# Nanobody variants against the bacterial ribonuclease P protein

A phenylalanine on a strand was the only aromatic residue at the site, which also took in neighboring strands, loops and helical turns. The target was the protein component of bacterial ribonuclease P, and the binder was a nanobody (VHH).

Target sequence: MLAKYYKLNIAEFIKKRPSFVKKGPFFAVKIAANGLSYSRFGVVVGKKVNKRATERNKIKRIFYEAIRVRNLQNIAGNDVLIIVYPEINQFAREEVIKAVKGYEFV

Starting nanobody: QVQLVESGGGLVQAGGSLRLSCAASGFTSSIIQMNWFRRAPGKEREFVAAIRWSGGRTFYTDSVQGRFTISRDHAKNTVSLQMNSLRPEDTAVYYCAADVTIGGVVDIYWGQGTRVTVSA

Predicted structure:
Amino acid sequence: MLAKYYKLNIAEFIKKRPSFVKKGPFFAVKIAANGLSYSRFGVVVGKKVNKRATERNKIKRIFYEAIRVRNLQNIAGNDVLIIVYPEINQFAREEVIKAVKGYEFV
Amino acid sequence: QVQLVESGGGLVQAGGSLRLSCAASGFTSSIIQMNWFRRAPGKEREFVAAIRWSGGRTFYTDSVQGRFTISRDHAKNTVSLQMNSLRPEDTAVYYCAADVTIGGVVDIYWGQGTRVTVSA
């Protein structure tokens, strides 16, 4: 599990204009400079993706685990918001995990 | 291991320009991103600018946007920071830092820093 220290304050992030946006197959990535020697990550999964909170948390965990295993939080200077889209439901669970594990979120 | 050596710091009058350079050596094929940070007297180190080593995408903190330009030279394994329209508040020790991947895991390496002083 990604340590709390590296988790983004999403409410504070949305007040800022992102400096860079990129898109994956079922998510968007918004990036802003944070002035720190490390990066912070937040994952948003809305009810349109899945109505059950337990299922939304499972999806978030896929992203946070991929970030933690690769130590992406150690890359300097980035606040990163990942927004998951309902299109994720068009992919098998194994395809989701594979796409997320290899993605350059930073 | 990656080793970083900064150069180009000095004393400059407000409104002036200065160009910092950082030479990387060692396992430079592992570099993901090169960064400039700075530490002003009595303050914590803060992010200034970054450039992705592949693709060359750049990021800047708000206070330097439009005045500073980060660039890279793959052949020389160097990153540079062109600092224009300098202000007294830009006075700091400037550090080069590299984000590297070793065995799929990211780590950061720091240079010793170069001092920039901007006089009124």
């Amino acid at each position: 599990m990604l340590a709390k220290y590296y988790k983004l304050n999403i409410a504070e992030f949305i007040k800022k204009r992102p400096s860079f946006v990129k898109k994956g197959p079922f998510f968007a990535v918004k990036i802003a400079a944070n002035g720190l020697s490390y990066s912070r990550f937040g994952v948003v999964v809305g009810k349109k993706v899945n109505k059950r909170a337990t299922e939304r948390n499972k999806i978030k965990r896929i992203f946070y685990e991929a970030i933690r295993v690769r130590n992406l939080q150690n890359i300097a200077g980035n606040d990163v918001l990942i927004i998951v889209y309902p299109e994720i439901n068009q992919f098998a669970r194994e395809e989701v995990i594979k796409a997320v594990k290899g993605y350059e979120f930073v | 291991q990656v080793q970083l050596v900064e150069s180009g710091g000095g004393l400059v009058q407000a409104g002036g320009s200065l160009r910092l350079s950082c030479a990387a050596s060692g396992f430079t094929s592992s570099i993901i991103q090169m960064n400039w940070f700075r530490r002003a007297p009595g303050k914590e180190r803060e992010f200034v600018a970054a450039i992705r080593w592949s693709g060359g995408r750049t990021f800047y903190t708000d206070s330097v946007q439009g005045r500073f330009t980060i660039s890279r030279d793959h052949a020389k394994n160097t990153v540079s920071l062109q600092m224009n329209s300098l202000r007294p508040e830009d006075t700091a020790v400037y550090y080069c830092a590299a984000d590297v991947t070793i065995g799929g895991v990211v780590d950061i390496y720091w240079g010793q820093g170069t001092r920039v002083t901007v006089s009124a």

Numbering ran sequentially along each chain and followed no antibody scheme. All structures and effects on binding came from computation, and none was measured. Each step was made from and compared with the reference, meaning the best design up to that point.

## Step 1: positions 99 and 105

Two CDR3 mutations came together, D to Y at position 99 and V to W at position 105. D99 had rested against target I75 and hydrogen-bonded to the backbone of target A76, while V105 had touched target N71. Predicted binding was far weaker. The variant could not be placed reliably on the target, perhaps because one or both large rings crowded the interface.

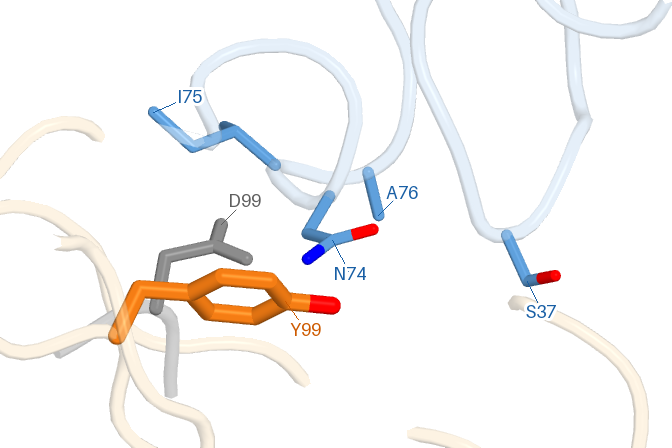
D to Y at position 99 near target S37, N74, I75 and A76, with the old side chain gray, the new one orange and target residues blue. Only one of the repeated predictions is pictured each time, with dashes for its possible hydrogen bonds; only those that persist from model to model count as bonds in the text.

## Step 2: position 33

The mutation was Q to V at position 33, in CDR1, where the glutamine had hydrogen-bonded to the backbone of target A76. It was computed to be strongly unfavorable. No dependable complex emerged, plausibly because the short, nonpolar valine could not replace that bond.

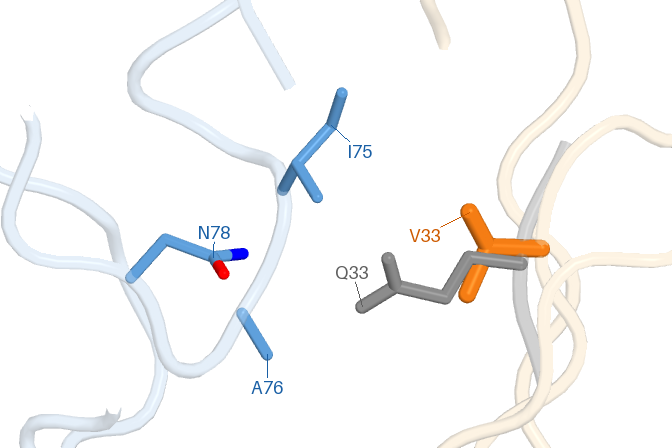
Q to V at position 33, with target I75, A76 and N78.

## Step 3: position 104

In CDR3, G to F at position 104 replaced a residue that had only grazed target R70. Predicted affinity was essentially unchanged, and the reference kept its glycine. The ring lay against target V69, R70 and K101, so added contact did not by itself make a better design.

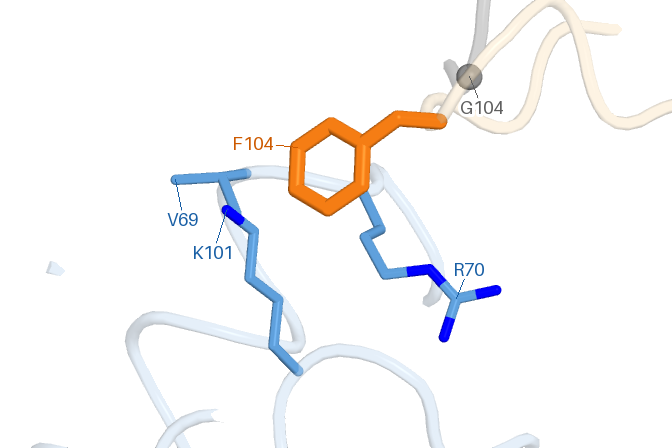
G to F at position 104, with target V69, R70 and K101.

## Step 4: position 52

This step made R to F at position 52, in CDR2. The arginine had formed a salt bridge with target E104 and had leaned on target V106, hydrogen-bonding to its backbone. The variant was a much poorer predicted binder, with no trustworthy placement. Phenylalanine offered neither charge nor a side-chain hydrogen bond donor, which suggested that this spot needed a polar partner.

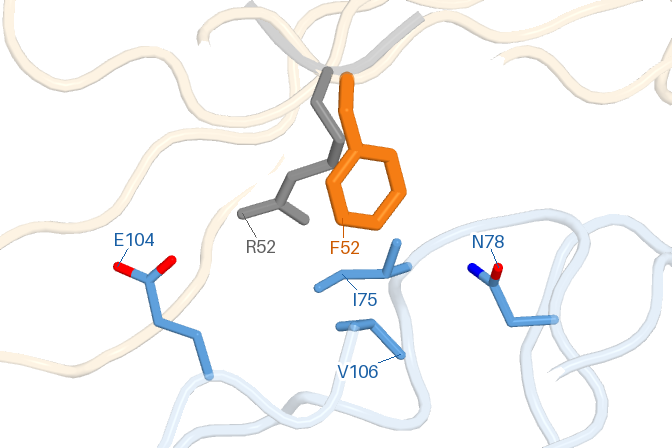
R to F at position 52, with target I75, N78, E104 and V106.

## Step 5: positions 59 and 105

F to R at position 59, in CDR2, was paired with V to I at position 105. F59 had brushed target S19 and N78, and V105 had sat against target N71. Predicted affinity decreased. R59 hydrogen-bonded to target N78 and the backbone of target A76, I105 kept the contact with N71, and binder I32 gained one with target I75. These contacts did not explain the loss.

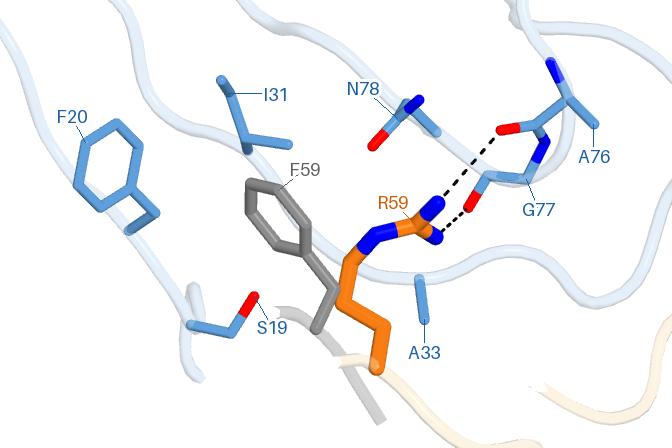
F to R at position 59, with target S19, F20, I31, A33, A76, G77 and N78.

## Step 6: positions 35 and 108

The mutations were N to D at position 35, in CDR1, and I to V at position 108, in CDR3. Both old residues had lightly touched target A76, and I108 had also skimmed target S37. The pair was computed to be highly unfavorable and gave no reliable binding arrangement. Burying a new negative charge may have been costly, but neither mutation was tested alone.

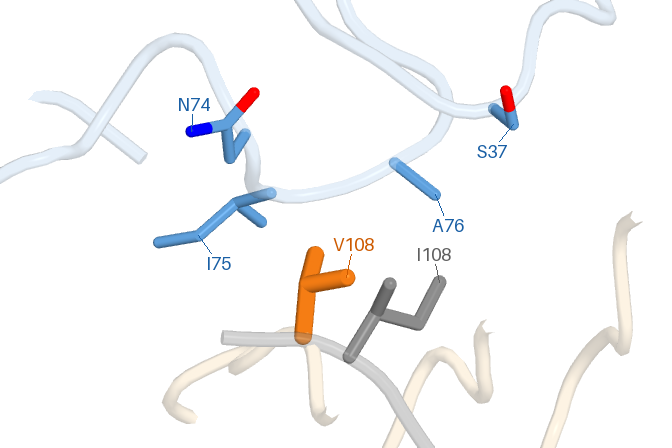
I to V at position 108, with target S37, N74, I75 and A76.

## Step 7: positions 35 and 106

Here N to D at position 35, beside target A76, accompanied V to S at position 106, in CDR3. Binder V106 had nestled against target N71, N74 and I75, its backbone hydrogen-bonding to N74 and to the backbone of target R70. Predicted affinity decreased sharply, and the geometry of the complex was uncertain. The aspartate, the loss of valine's nonpolar bulk, or both could have been responsible.

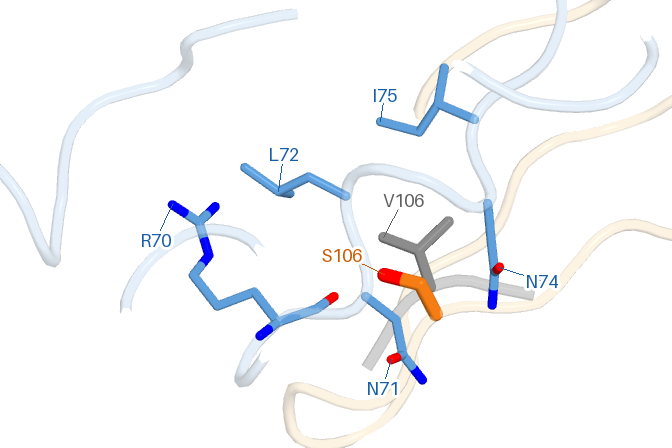
V to S at position 106, laid onto the earlier design's pose, with target R70, N71, L72, N74 and I75.

## Step 8: positions 99 and 105

D to S at position 99 came with V to D at position 105. D99 had engaged target I75 and the A76 backbone, and V105 had met target N71. The result was a poorer predicted binder. S99 only skimmed target N74, I75 and A76, D105 hydrogen-bonded to target N71, and binder I32 reached target I75. Stripping water from the new aspartate may have cost more than its bond returned, although the serine's share was unknown.

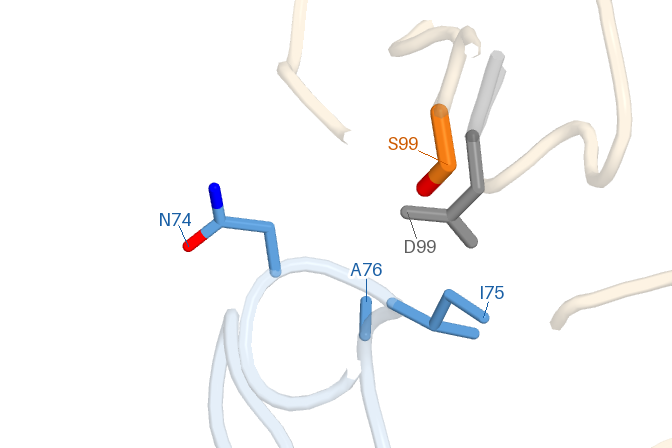
D to S at position 99, with target N74, I75 and A76.

## Step 9: position 99

D to A at position 99 was made alone, replacing the side chain that had contacted target I75 and the A76 backbone. Predicted binding was stronger, and the variant became the reference. A99 made only faint contact with target I75, but binder I32 now settled against I75 and binder I108 against target N74. A small, uncharged residue probably let its neighbors close in and avoided burying a carboxylate.

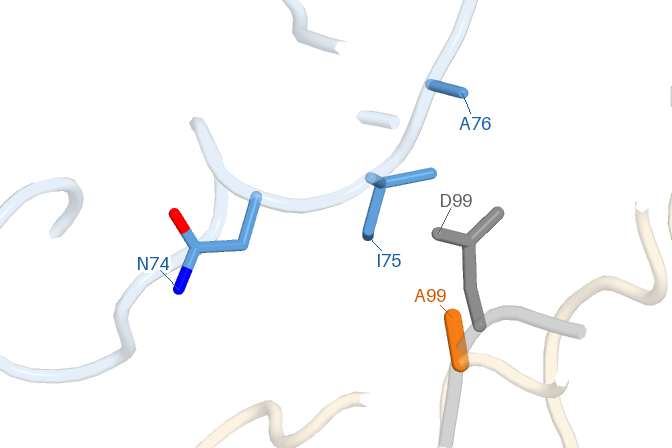
D to A at position 99, with target N74, I75 and A76.

## Step 10: position 106

The next mutation was V to P at position 106. The binder's valine had lain against target N71 and I75, with hydrogen bonds from its backbone to N71 and to the backbone of target R70. Predicted binding was much weaker, and no credible complex was obtained. Proline, with its rigid ring and no amide hydrogen, likely disrupted the backbone pairing.

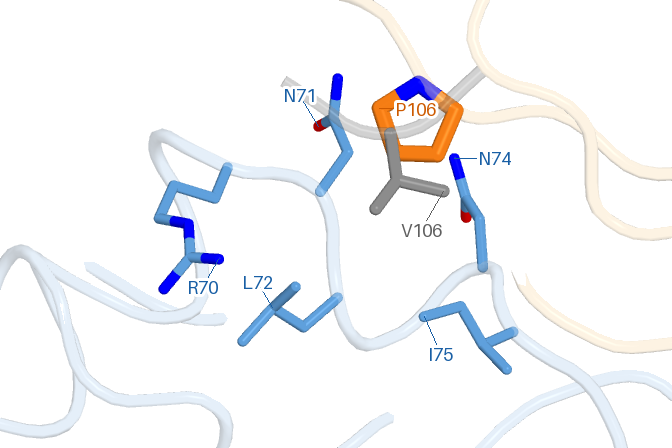
V to P at position 106, with target R70, N71, L72, N74 and I75.

## Step 11: positions 52 and 103

R to K at position 52 was combined with G to R at position 103, in CDR3. R52 had a salt bridge to target E104 and a hydrogen bond to the backbone of target V106, while G103 had no lasting contact. The pair was computed to be favorable, and both mutations were carried forward. K52 kept the hydrogen bond without the salt bridge, and R103 found no consistent partner. The salt bridge thus appeared dispensable, but the contacts neither explained the gain nor assigned it to one mutation.

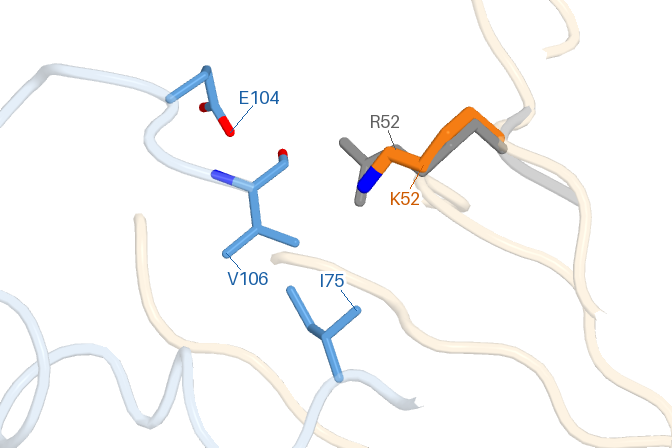
R to K at position 52, with target I75, E104 and V106.

## Step 12: position 108

I to Q at position 108 changed a residue that had rested on target N74. Predicted affinity decreased. The glutamine hardly reached N74, suggesting that a branched, nonpolar side chain fitted this surface better than a flexible, polar one.

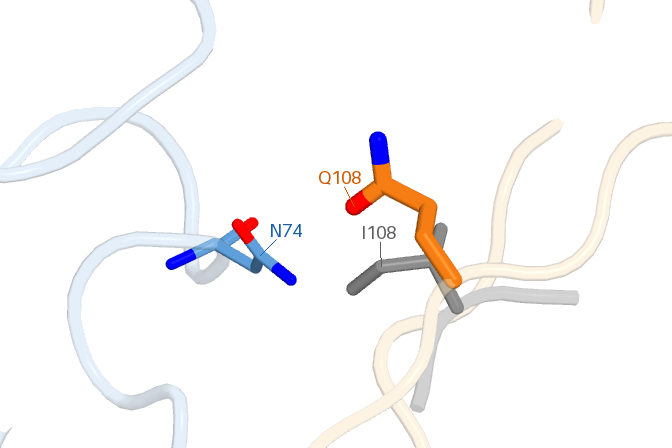
I to Q at position 108, with target N74.

## Step 13: position 99

With A to G at position 99, the step altered a residue in light contact with target I75. This was computed to be unfavorable. Glycine touched I75 just as lightly, so the contacts offered no explanation. The methyl group may have filled a small space or steadied the base of CDR3.

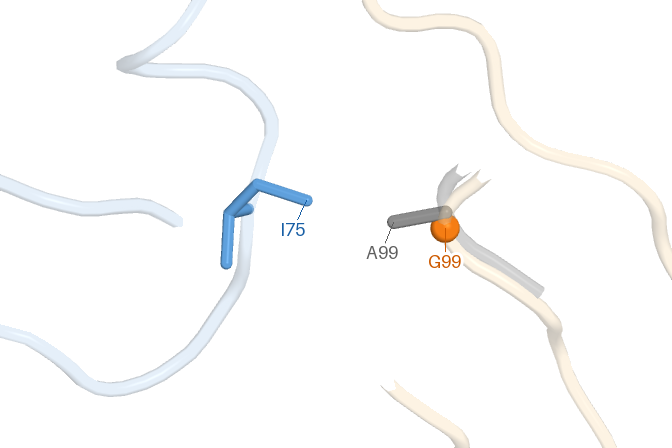
A to G at position 99, with target I75.

## Step 14: position 33

The mutation was Q to E at position 33. The glutamine had lain against target I75 and hydrogen-bonded to the backbone of target A76. The variant was a far poorer predicted binder. E33 kept only marginal contact with target I75, A76 and N78. Glutamate had nearly the same shape but carried a charge and lacked a donor, so this step and step 2 both pointed to the amide as the important feature.

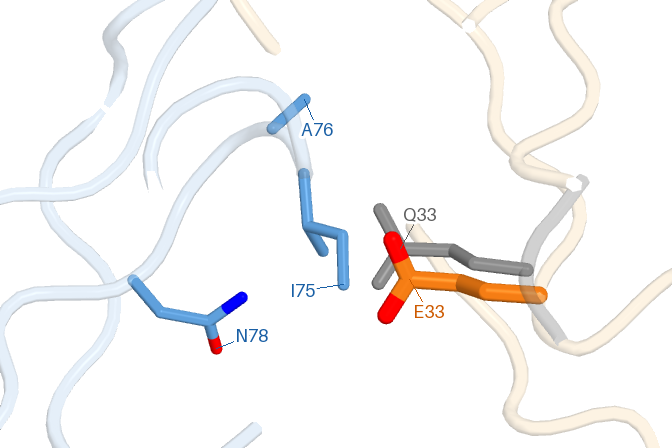
Q to E at position 33, with target I75, A76 and N78.

## Step 15: positions 104 and 105

G to Q at position 104 was joined by V to E at position 105. The G104 backbone had hydrogen-bonded to target R70, and V105 had grazed target V69, R70 and N71. Predicted binding was weaker. Q104 lost the bond and only brushed R70, while E105 kept the same faint contacts. The lost bond or the new charge may have mattered. Bulk at position 104 seemed a less likely cause, since phenylalanine had been tolerated in an earlier reference.

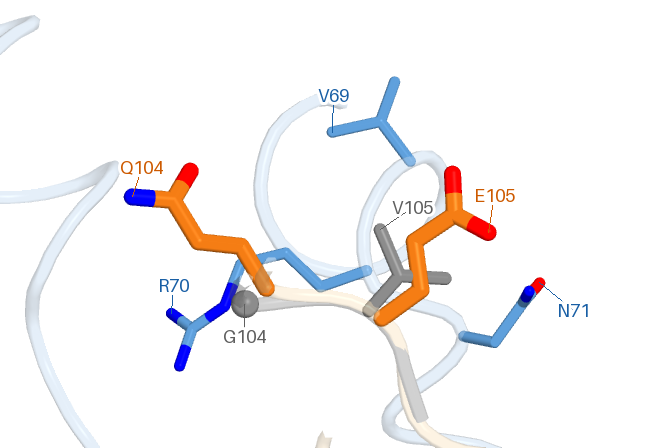
G to Q at position 104 and V to E at position 105, with target V69, R70 and N71.

## Step 16: position 57

In CDR2, R to I at position 57 replaced an arginine that had leaned on target F20 and hydrogen-bonded to target N78. Predicted affinity increased, making this the new reference. I57 stayed against F20. Binder Q33 gained a hydrogen bond to target N78, and framework residues F37 and F47 gained contact with target A76 and G77, respectively, while binder K52 lost its bond to target V106. A compact hydrophobic residue probably suited the aromatic ring and let the surrounding interface settle.

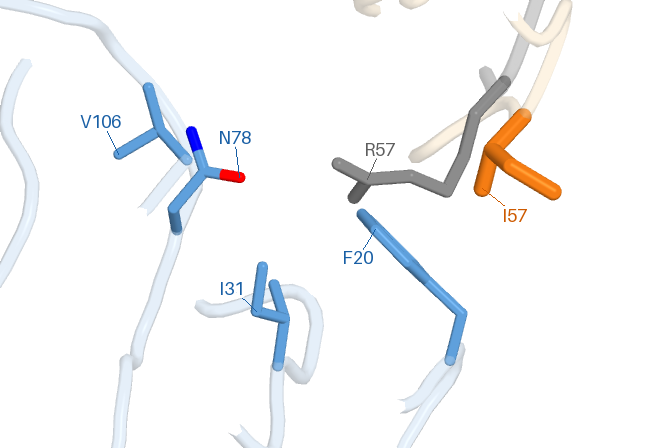
R to I at position 57, with target F20, I31, N78 and V106.

## Step 17: position 59

F to R at position 59 was now made alone. In this reference the ring had covered target S19, F20, I31, A33, G77 and N78. The mutation was computed to be unfavorable. R59 hydrogen-bonded to target S19 and N78 and touched A33. Binder F47 reached target S37 and binder K52 regained its bond to target V106, but binder Q33 lost its hold on target I75 and N78, as did binder F37 on target A76. The new polar bonds apparently did not make up for the ring's broad nonpolar coverage.

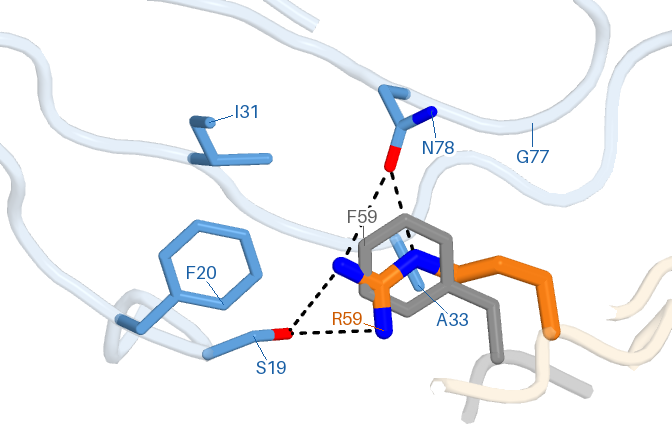
F to R at position 59, with target S19, F20, I31, A33, G77 and N78.

## Step 18: positions 52 and 59

This step paired K to S at position 52 with F to V at position 59. K52 had touched target F20 and hydrogen-bonded to target N78, and F59 had spread across the patch around target I31. Predicted affinity decreased greatly. S52 had no stable partner and V59 reached only target G77, while binder Q33, F37 and A99 also lost contacts. Both replacements were probably too short, although their effects were not separated.

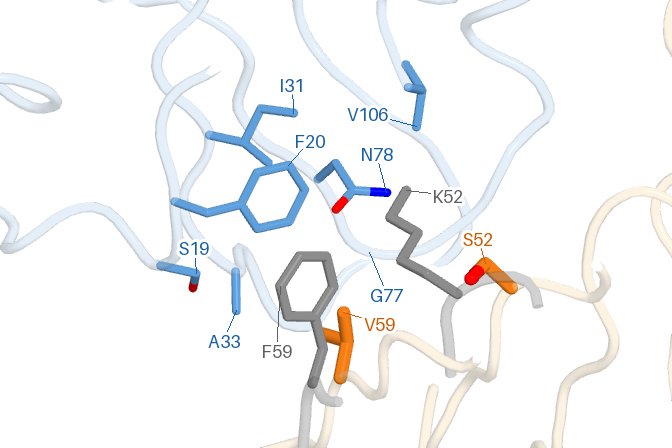
K to S at position 52 and F to V at position 59, with target S19, F20, I31, A33, G77, N78 and V106.

## Step 19: position 106

The mutation was V to G at position 106. The binder's valine had paired backbones with target R70 and sat against target N71 and I75. Predicted binding was far weaker. Glycine kept the backbone bond but lost the other contacts, and binder Q33 and F47 slipped from target I75 and G77, respectively. The backbone bond therefore seemed insufficient without a side chain to fill the space and stiffen the loop.

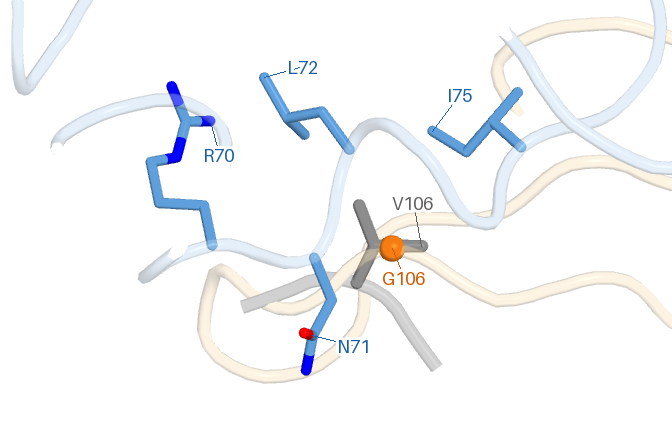
V to G at position 106, with target R70, N71, L72 and I75.

## The best design and the target's preferences

The reference from step 16 ranked highest and was a far better predicted binder than the start. It carried R to K at position 52, R to I at position 57, D to A at position 99 and G to R at position 103, and its interface was modelled with confidence.

Final nanobody: QVQLVESGGGLVQAGGSLRLSCAASGFTSSIIQMNWFRRAPGKEREFVAAIKWSGGITFYTDSVQGRFTISRDHAKNTVSLQMNSLRPEDTAVYYCAAAVTIRGVVDIYWGQGTRVTVSA

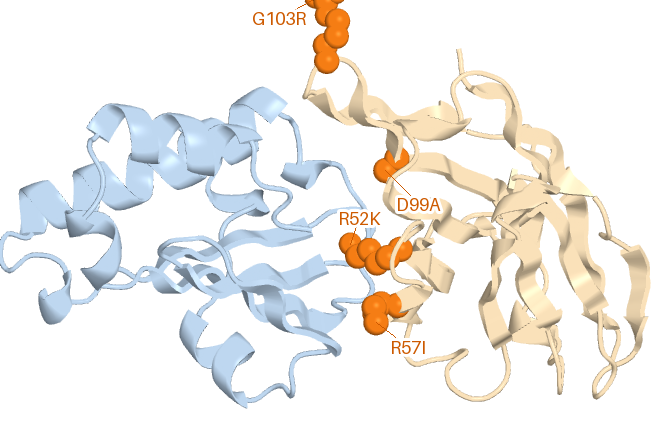
The final complex, with the target pale blue, the binder pale orange and the side chains that differ from the start as orange spheres.

Along the target stretch from R70 to N78, the predictions favored close nonpolar packing combined with hydrogen bonds to the backbone. On the binder, this meant a glutamine amide at position 33, a small alanine at 99, isoleucine at 108 and valine at 106, where both backbone and side chain appeared to count. Binder I32 and the framework rings F37 and F47 also contacted the target but were never varied.

Around target F20, the predictions favored a long, positively charged donor at binder position 52, a compact hydrophobic residue at 57 and an aromatic ring at 59. The contribution of binder R103 remained unresolved.

Single mutations argued against valine or glutamate at 33, phenylalanine at 52, arginine at 59, glycine at 99, proline or glycine at 106, and glutamine at 108. Every variant that introduced an acidic residue was a poorer predicted binder, although those at 35 and 105 always came with a second mutation. Overall, the predictions favored side chains that fitted the available surface over those that merely added bulk or hydrogen bonds.